# Design review: a nanobody against a HicB family antitoxin

The target was a toxin-antitoxin system HicB family antitoxin from Cyanophyceae.

Target sequence: MTNTISHRGYVGQVTIDVEDNCLYAQLINAPKVHFTCEGQTVSELVKSFSSWIDDYIAGFSEAGLDVVQPQVLAAA

Starting nanobody, numbered sequentially along the chain: EVQLVESGGGQVETGGSLRLSCQASGSLSSLTYVAWFRQRPGKEREFVATIKTSGSSTTYGSSVKGRFTISRDNAKSTVYLQMNSLKPEDTAVYYCYAWNPSFNSWGQGTQVTVSS

Predicted complex (target, then binder):
């Protein structure tokens, strides 16, 4: 399956939104949070996903808040 | 340093709606993201939603997904939390949190009370 992207153990499922003419990623392996991001190209989407994960971890850690950990997906 | 002022809290019936506002003292472009947290009586502060100040990246806690929508208006330096289909368990103090790599800041909190 080639429609996922990952960063630091977090996995995003990529979806094509034909109506809005964009790509988006939905986090699939941290079920207590529902994160989405969008991009016009795969490169933009990967950048958005990766930076969001970095910023989320950094910001919550600095505030002393729990960071929802990624779950290992079942092996295919 | 960015200061945050929350508003829009109040009392509402189950099934009702409220919109919270978090106004930042400077441009939202100076921040990386803004988030909403809530604290129920006797509980730890709980994540509600996050929005990047550029682009369209959003994150929601599972207990509010599909009912709450975070949005921003960069011209007004304001982040909103639209809360629909409110339940008594949504009763809490809601806090706005702003972050970038150089600093973080919390608002004072606004009380939301959902009556049955």
């Amino acid at each position: 399956m080639t429609n996922t992207i990952s960063h630091r153990g977090y996995v995003g499922q990529v979806t094509i939104d034909v109506e809005d003419n964009c790509l988006y990623a939905q986090l699939i392996n941290a079920p207590k949070v529902h994160f989405t991001c969008e991009g016009q190209t795969v490169s933009e989407l990967v950048k958005s996903f990766s930076s969001w994960i970095d910023d989320y971890i950094a910001g919550f850690s600095e505030a002393g808040l729990d960071v929802v950990q990624p779950q290992v997906l079942a092996a295919a | 340093e960015v200061q945050l002022v929350e508003s829009g809290g109040g009392q509402v019936e189950t099934g009702g709606s409220l919109r919270l506002s978090c106004q930042a003292s400077g441009s939202l472009s100076s921040l990386t993201y803004v988030a909403w947290f809530r604290q129920r009586p006797g509980k730890e502060r709980e994540f509600v939603a996050t929005i990047k100040t550029s682009g369209s990246s959003t994150t929601y806690g599972s207990s509010v997904k599909g009912r709450f929508t975070i949005s921003r208006d960069n011209a007004k330096s304001t982040v909103y939390l639209q809360m629909n289909s409110l339940k008594p368990e949504d009763t809490a103090v809601y806090y706005c949190y702003a972050w970038n790599p150089s600093f973080n800041s919390w608002g004072q909190g606004t009380q939301v009370t959902v009556s049955s």

All structures and effects on binding described here were predicted computationally, not measured in experiments.

## K52->R

The CDR2 mutation K52->R was predicted to be neutral relative to the starting nanobody, the first template. Arginine kept the positive charge and, like lysine, packed against target W52 and formed a salt bridge with target D55. The template kept lysine.

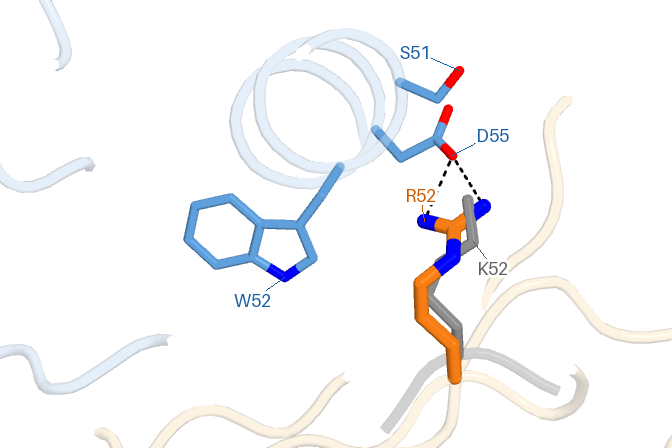
K52->R beside target S51, W52 and D55, with the old side chain gray, the new one orange and target residues blue. Dashes in these pictures mark polar contacts in a single prediction; only those that persist from model to model count as bonds in the text.

## K52->D

K52->D underperformed in silico and was dropped. The nanobody could not be placed reliably, but a negative charge where lysine had paired with target D55 plausibly caused repulsion.

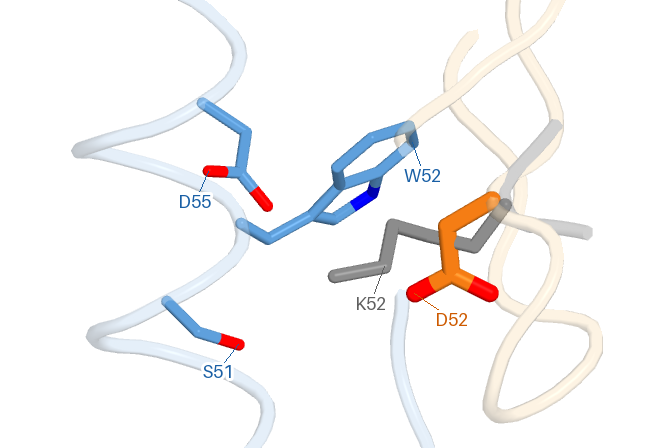
K52->D overlaid on the template's pose, with target S51, W52 and D55.

## T50->R, I51->L, T59->F and W99->N

Together, T50->R, I51->L, T59->F and W99->N scored below the template and were discarded. No dependable complex emerged. In the template, CDR3 residue W99 lay against target helix residues D55, A58, G59 and E62, a surface asparagine could hardly cover. T59->F also removed a hydroxyl that had hydrogen-bonded to target W52, so no single cause could be assigned.

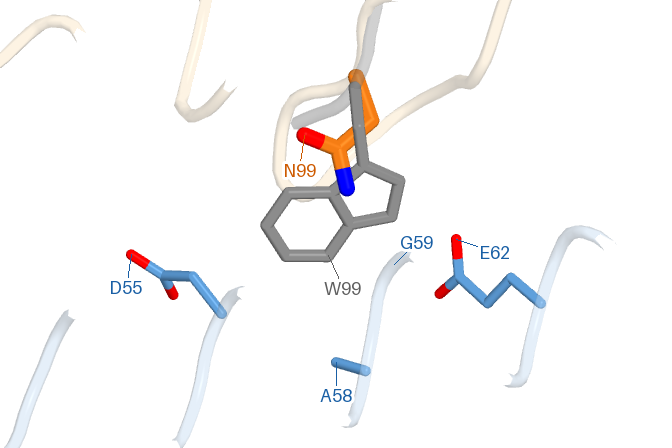
W99->N overlaid on the template's pose, with target D55, A58, G59 and E62.

## I51->T, S56->E, S57->T and T59->D

The CDR2 combination I51->T, S56->E, S57->T and T59->D was a predicted loss and was not kept. Its binding mode was uncertain. Binder S56 had hydrogen-bonded to target E38, while binder T59 had touched target F35 and W52. New carboxylates beside an acid and among aromatic rings may both have been costly.

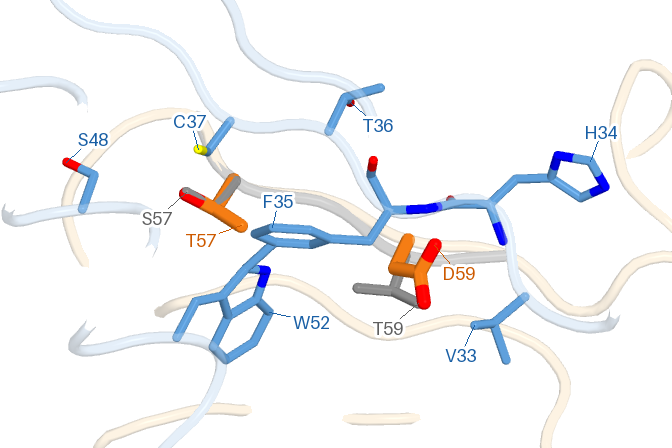
T59->D and S57->T overlaid on the template's pose, near target F35, C37 and W52.

## K52->P, S57->A and N104->G

A design with K52->P, S57->A and N104->G was expected to be a weaker binder, so the template stood. Without a trustworthy pose, its contacts were unknown. Proline could not pair with target D55 and may have distorted CDR2, although its effect was not isolated.

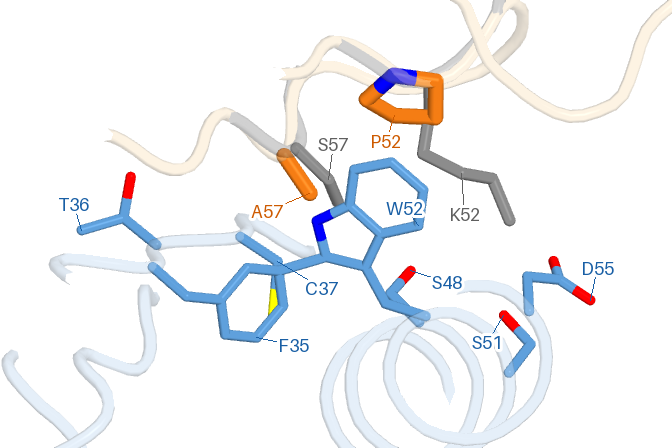
S57->A and K52->P overlaid on the template's pose, near target C37, W52 and D55.

## T59->M

T59->M in CDR2 gave a large predicted gain and became the template. Threonine had touched target F35 and hydrogen-bonded to target W52. Methionine gave up that bond and packed against target V33, F35, W52 and Y56. Its long, flexible side chain probably filled this hydrophobic pocket between strand and helix more completely.

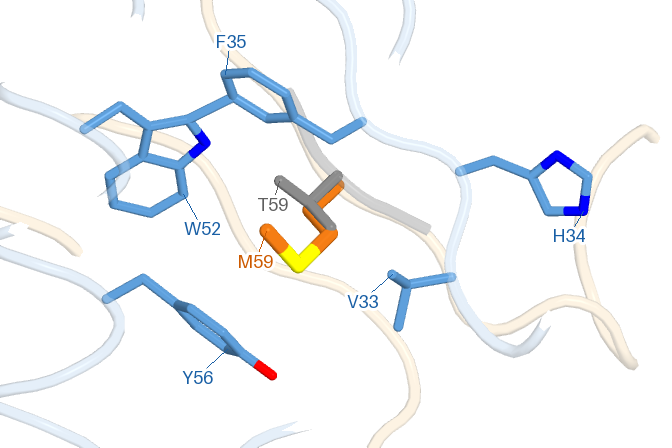
T59->M among target V33, H34, F35, W52 and Y56.

## T32->R

With T32->R in CDR1, the design scored level with the template and was not adopted. Arginine preserved threonine's packing against target D55 and added a salt bridge to it. The cost of desolvating and ordering a long, charged side chain may have offset that attraction.

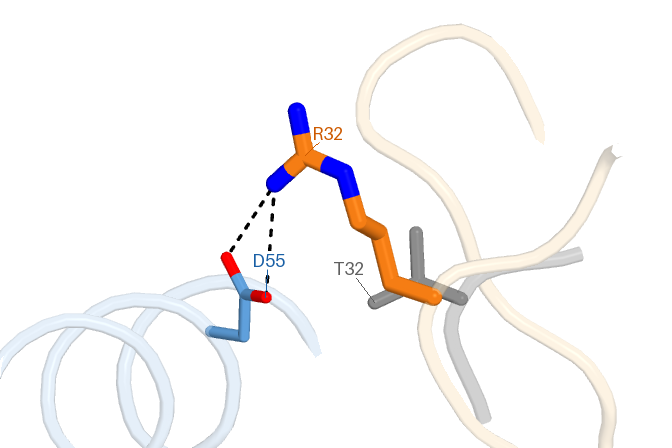
T32->R beside target D55.

## T50->S, S56->E and Y97->L

Combining T50->S, S56->E and Y97->L was predicted to be deleterious, and none was retained. Binder S50 still touched target W52, but glutamate at 56 lost serine's hydrogen bond to target E38. In CDR3, leucine lost tyrosine's hydrogen bond to the target G59 backbone and its packing against target A63, merely grazing target L65. Either mutation could have accounted for the decline, which a new bond from binder K52 to target S51 did not prevent.

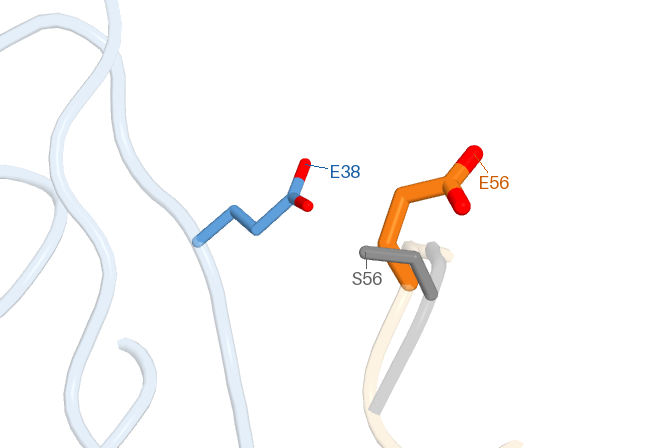
S56->E beside target E38.

## S57->A

On its own, S57->A outperformed the template in silico and was carried forward. Serine had rested against target W52, whereas alanine packed against target strand residues F35 and C37. Binder S56 gained a backbone-to-backbone hydrogen bond with target E38, and binder K52 and N104 bonded to target S51 and E62, respectively. A small nonpolar side chain may have let CDR2 settle closer to the strand.

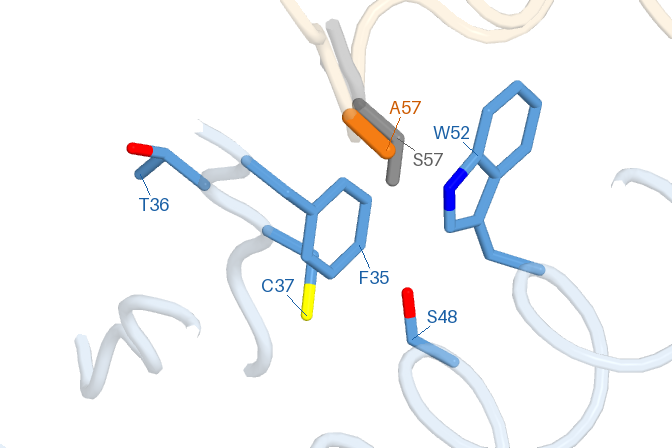
S57->A near target F35, T36, C37 and W52.

## K52->L, T58->D, M59->I and N104->A

K52->L, T58->D, M59->I and N104->A produced a large predicted loss and were rejected. No reliable pose was found. Leucine and alanine could not supply side-chain hydrogen bonds to target S51 and E62, and branched isoleucine may have fitted methionine's pocket poorly. Their contributions, and that of the added charge, could not be separated.

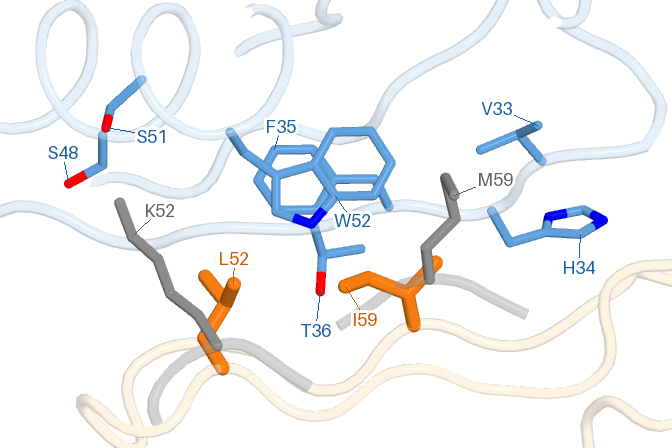
M59->I and K52->L overlaid on the template's pose, near target V33, F35, S51 and W52.

## M59->F

M59->F scored far below the template, so methionine stayed. Phenylalanine reached the same target residues, V33, F35, W52 and Y56, but other contacts suffered. Binder F47 lost target V33, binder A57 lost target F35, and binder S56 lost its backbone pairing with target E38. The rigid ring probably wedged the surfaces apart, suggesting that shape mattered as well as hydrophobicity.

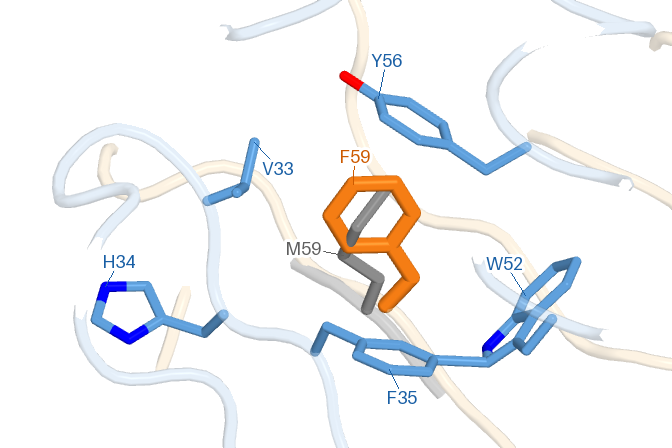
M59->F among target V33, H34, F35, W52 and Y56.

## M59->T

The reversion M59->T was predicted to be strongly deleterious and was discarded. Threonine recovered its hydrogen bond to target W52 but lacked methionine's packing against target W52 and Y56. Binder F47 again lost target V33, and the backbone pairing with target E38 gave way to a different hydrogen bond. A polar contact apparently could not substitute for filling the pocket.

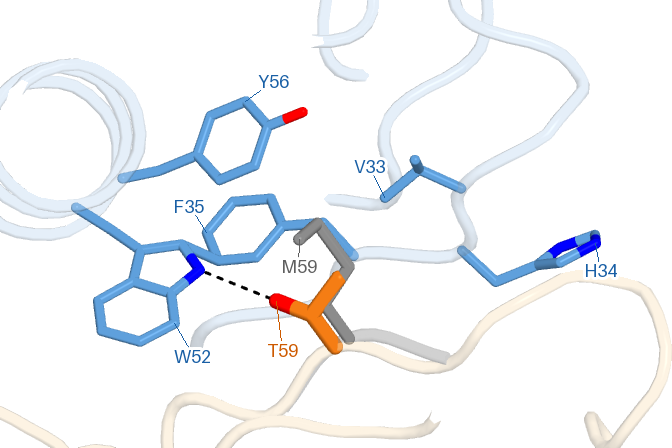
M59->T among target V33, H34, F35, W52 and Y56.

## K52->H

K52->H was neutral in silico, leaving the template unchanged. Lysine, no longer paired with target D55 in this template, had hydrogen-bonded to target S51. Histidine only brushed target W52, while binder R45, Y97 and W106 gained packing against target L65, G59 and A63, respectively. The lost bond seemed either minor or compensated.

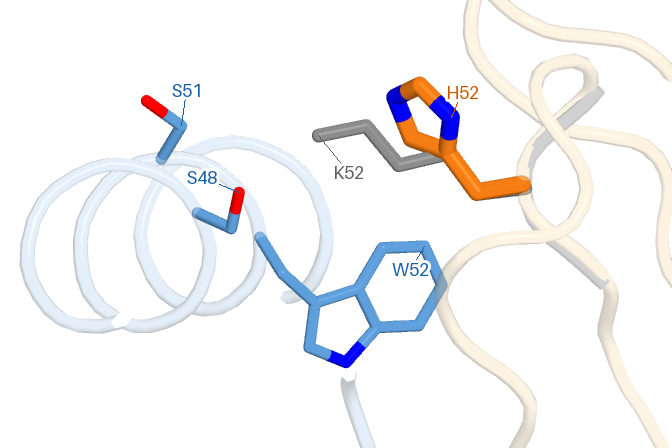
K52->H near target S48, S51 and W52.

## Y33->F, K52->A and T58->I

The design carrying Y33->F, K52->A and T58->I was expected to be a stronger binder and became the template. In CDR1, phenylalanine kept contact with target W52 and F60 while exchanging target D55 for G59. Alanine gave up the bond to target S51 and packed against target W52, as binder A57 now did too. Isoleucine preserved the backbone pairing with target T36, while binder N104 lost its bond to target E62. A less polar surface may have suited the target's aromatic patch, but no mutation could be credited individually.

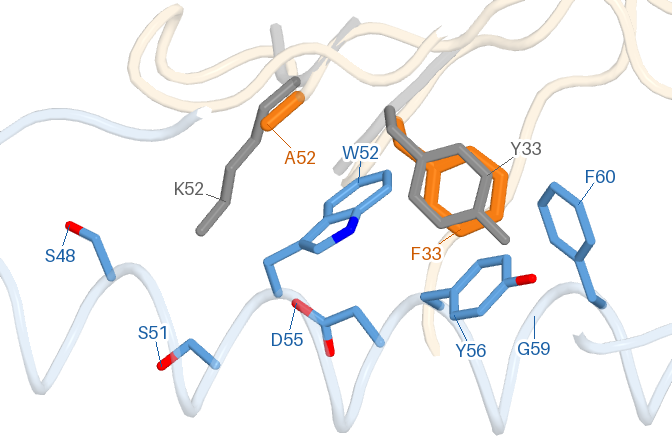
Y33->F and K52->A near target S51, W52, D55, G59 and F60.

## S102->N

The CDR3 mutation S102->N made no appreciable predicted difference and was not adopted. Neither side chain contacted the target consistently.

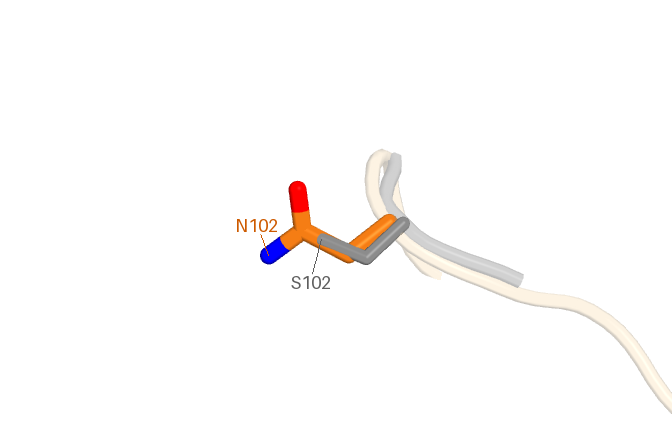
S102->N, with no target residue close enough to be drawn.

## L28->I, S54->R, S102->N and N104->G

Together, L28->I, S54->R, S102->N and N104->G scored above the template and were kept. None of the new residues made a stable target contact, and of the old ones only N104 had grazed target E62. Binder S56 traded its backbone pairing with target E38 for packing and another hydrogen bond to that residue's backbone, while binder A57 lost target C37. These contacts did not explain the gain.

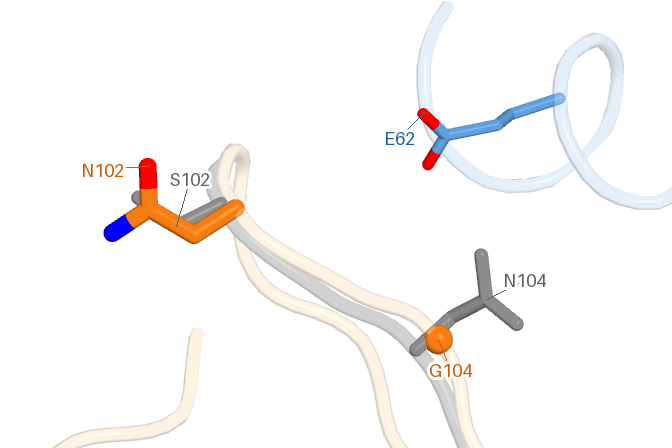
N104->G and S102->N, with target E62.

## The final design and what the predictions favored

This last design was the best overall, with a confidently modelled interface and much stronger predicted binding than the start. It carried L28->I, Y33->F, K52->A, S54->R, S57->A, T58->I, T59->M, S102->N and N104->G.

Final sequence: EVQLVESGGGQVETGGSLRLSCQASGSISSLTFVAWFRQRPGKEREFVATIATRGSAIMYGSSVKGRFTISRDNAKSTVYLQMNSLKPEDTAVYYCYAWNPNFGSWGQGTQVTVSS

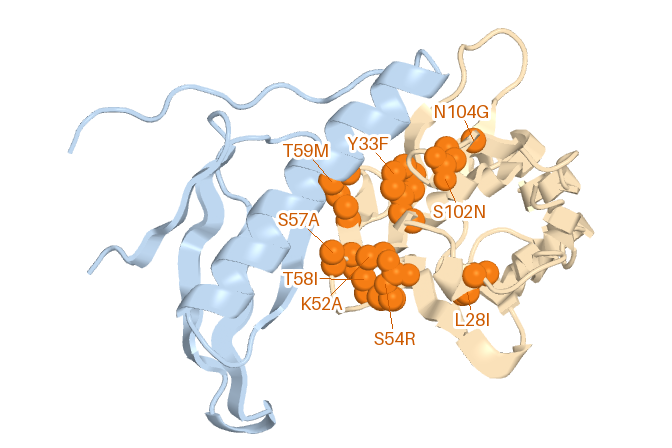
The final complex, with the target pale blue, the binder pale orange and side chains differing from the start as orange spheres.

The predictions favored a binder that paired its backbone with the target's strand and adjoining loop, through binder positions 58, 60 and 62 against target T36, H34 and K32. The clearest side-chain preferences were flexible, hydrophobic methionine at binder 59, in the pocket of target V33, F35, W52 and Y56, and small, nonpolar alanine at binder 57.

Aromatic binder residues F33, F37 and F47 surrounded target F60, while binder Y97 and W99 covered the helix and binder S56 bonded to target E38. Those last three appeared worth preserving, although they were replaced only in combinations. Binder 52 did not need a positive charge, and an extra salt bridge from binder 32 brought no predicted benefit.

The predictions disfavored short, polar threonine or a rigid ring at binder 59, and aspartate at binder 52. Less certainly, they argued against proline at binder 52 and acidic residues at binder 56, 58 and 59.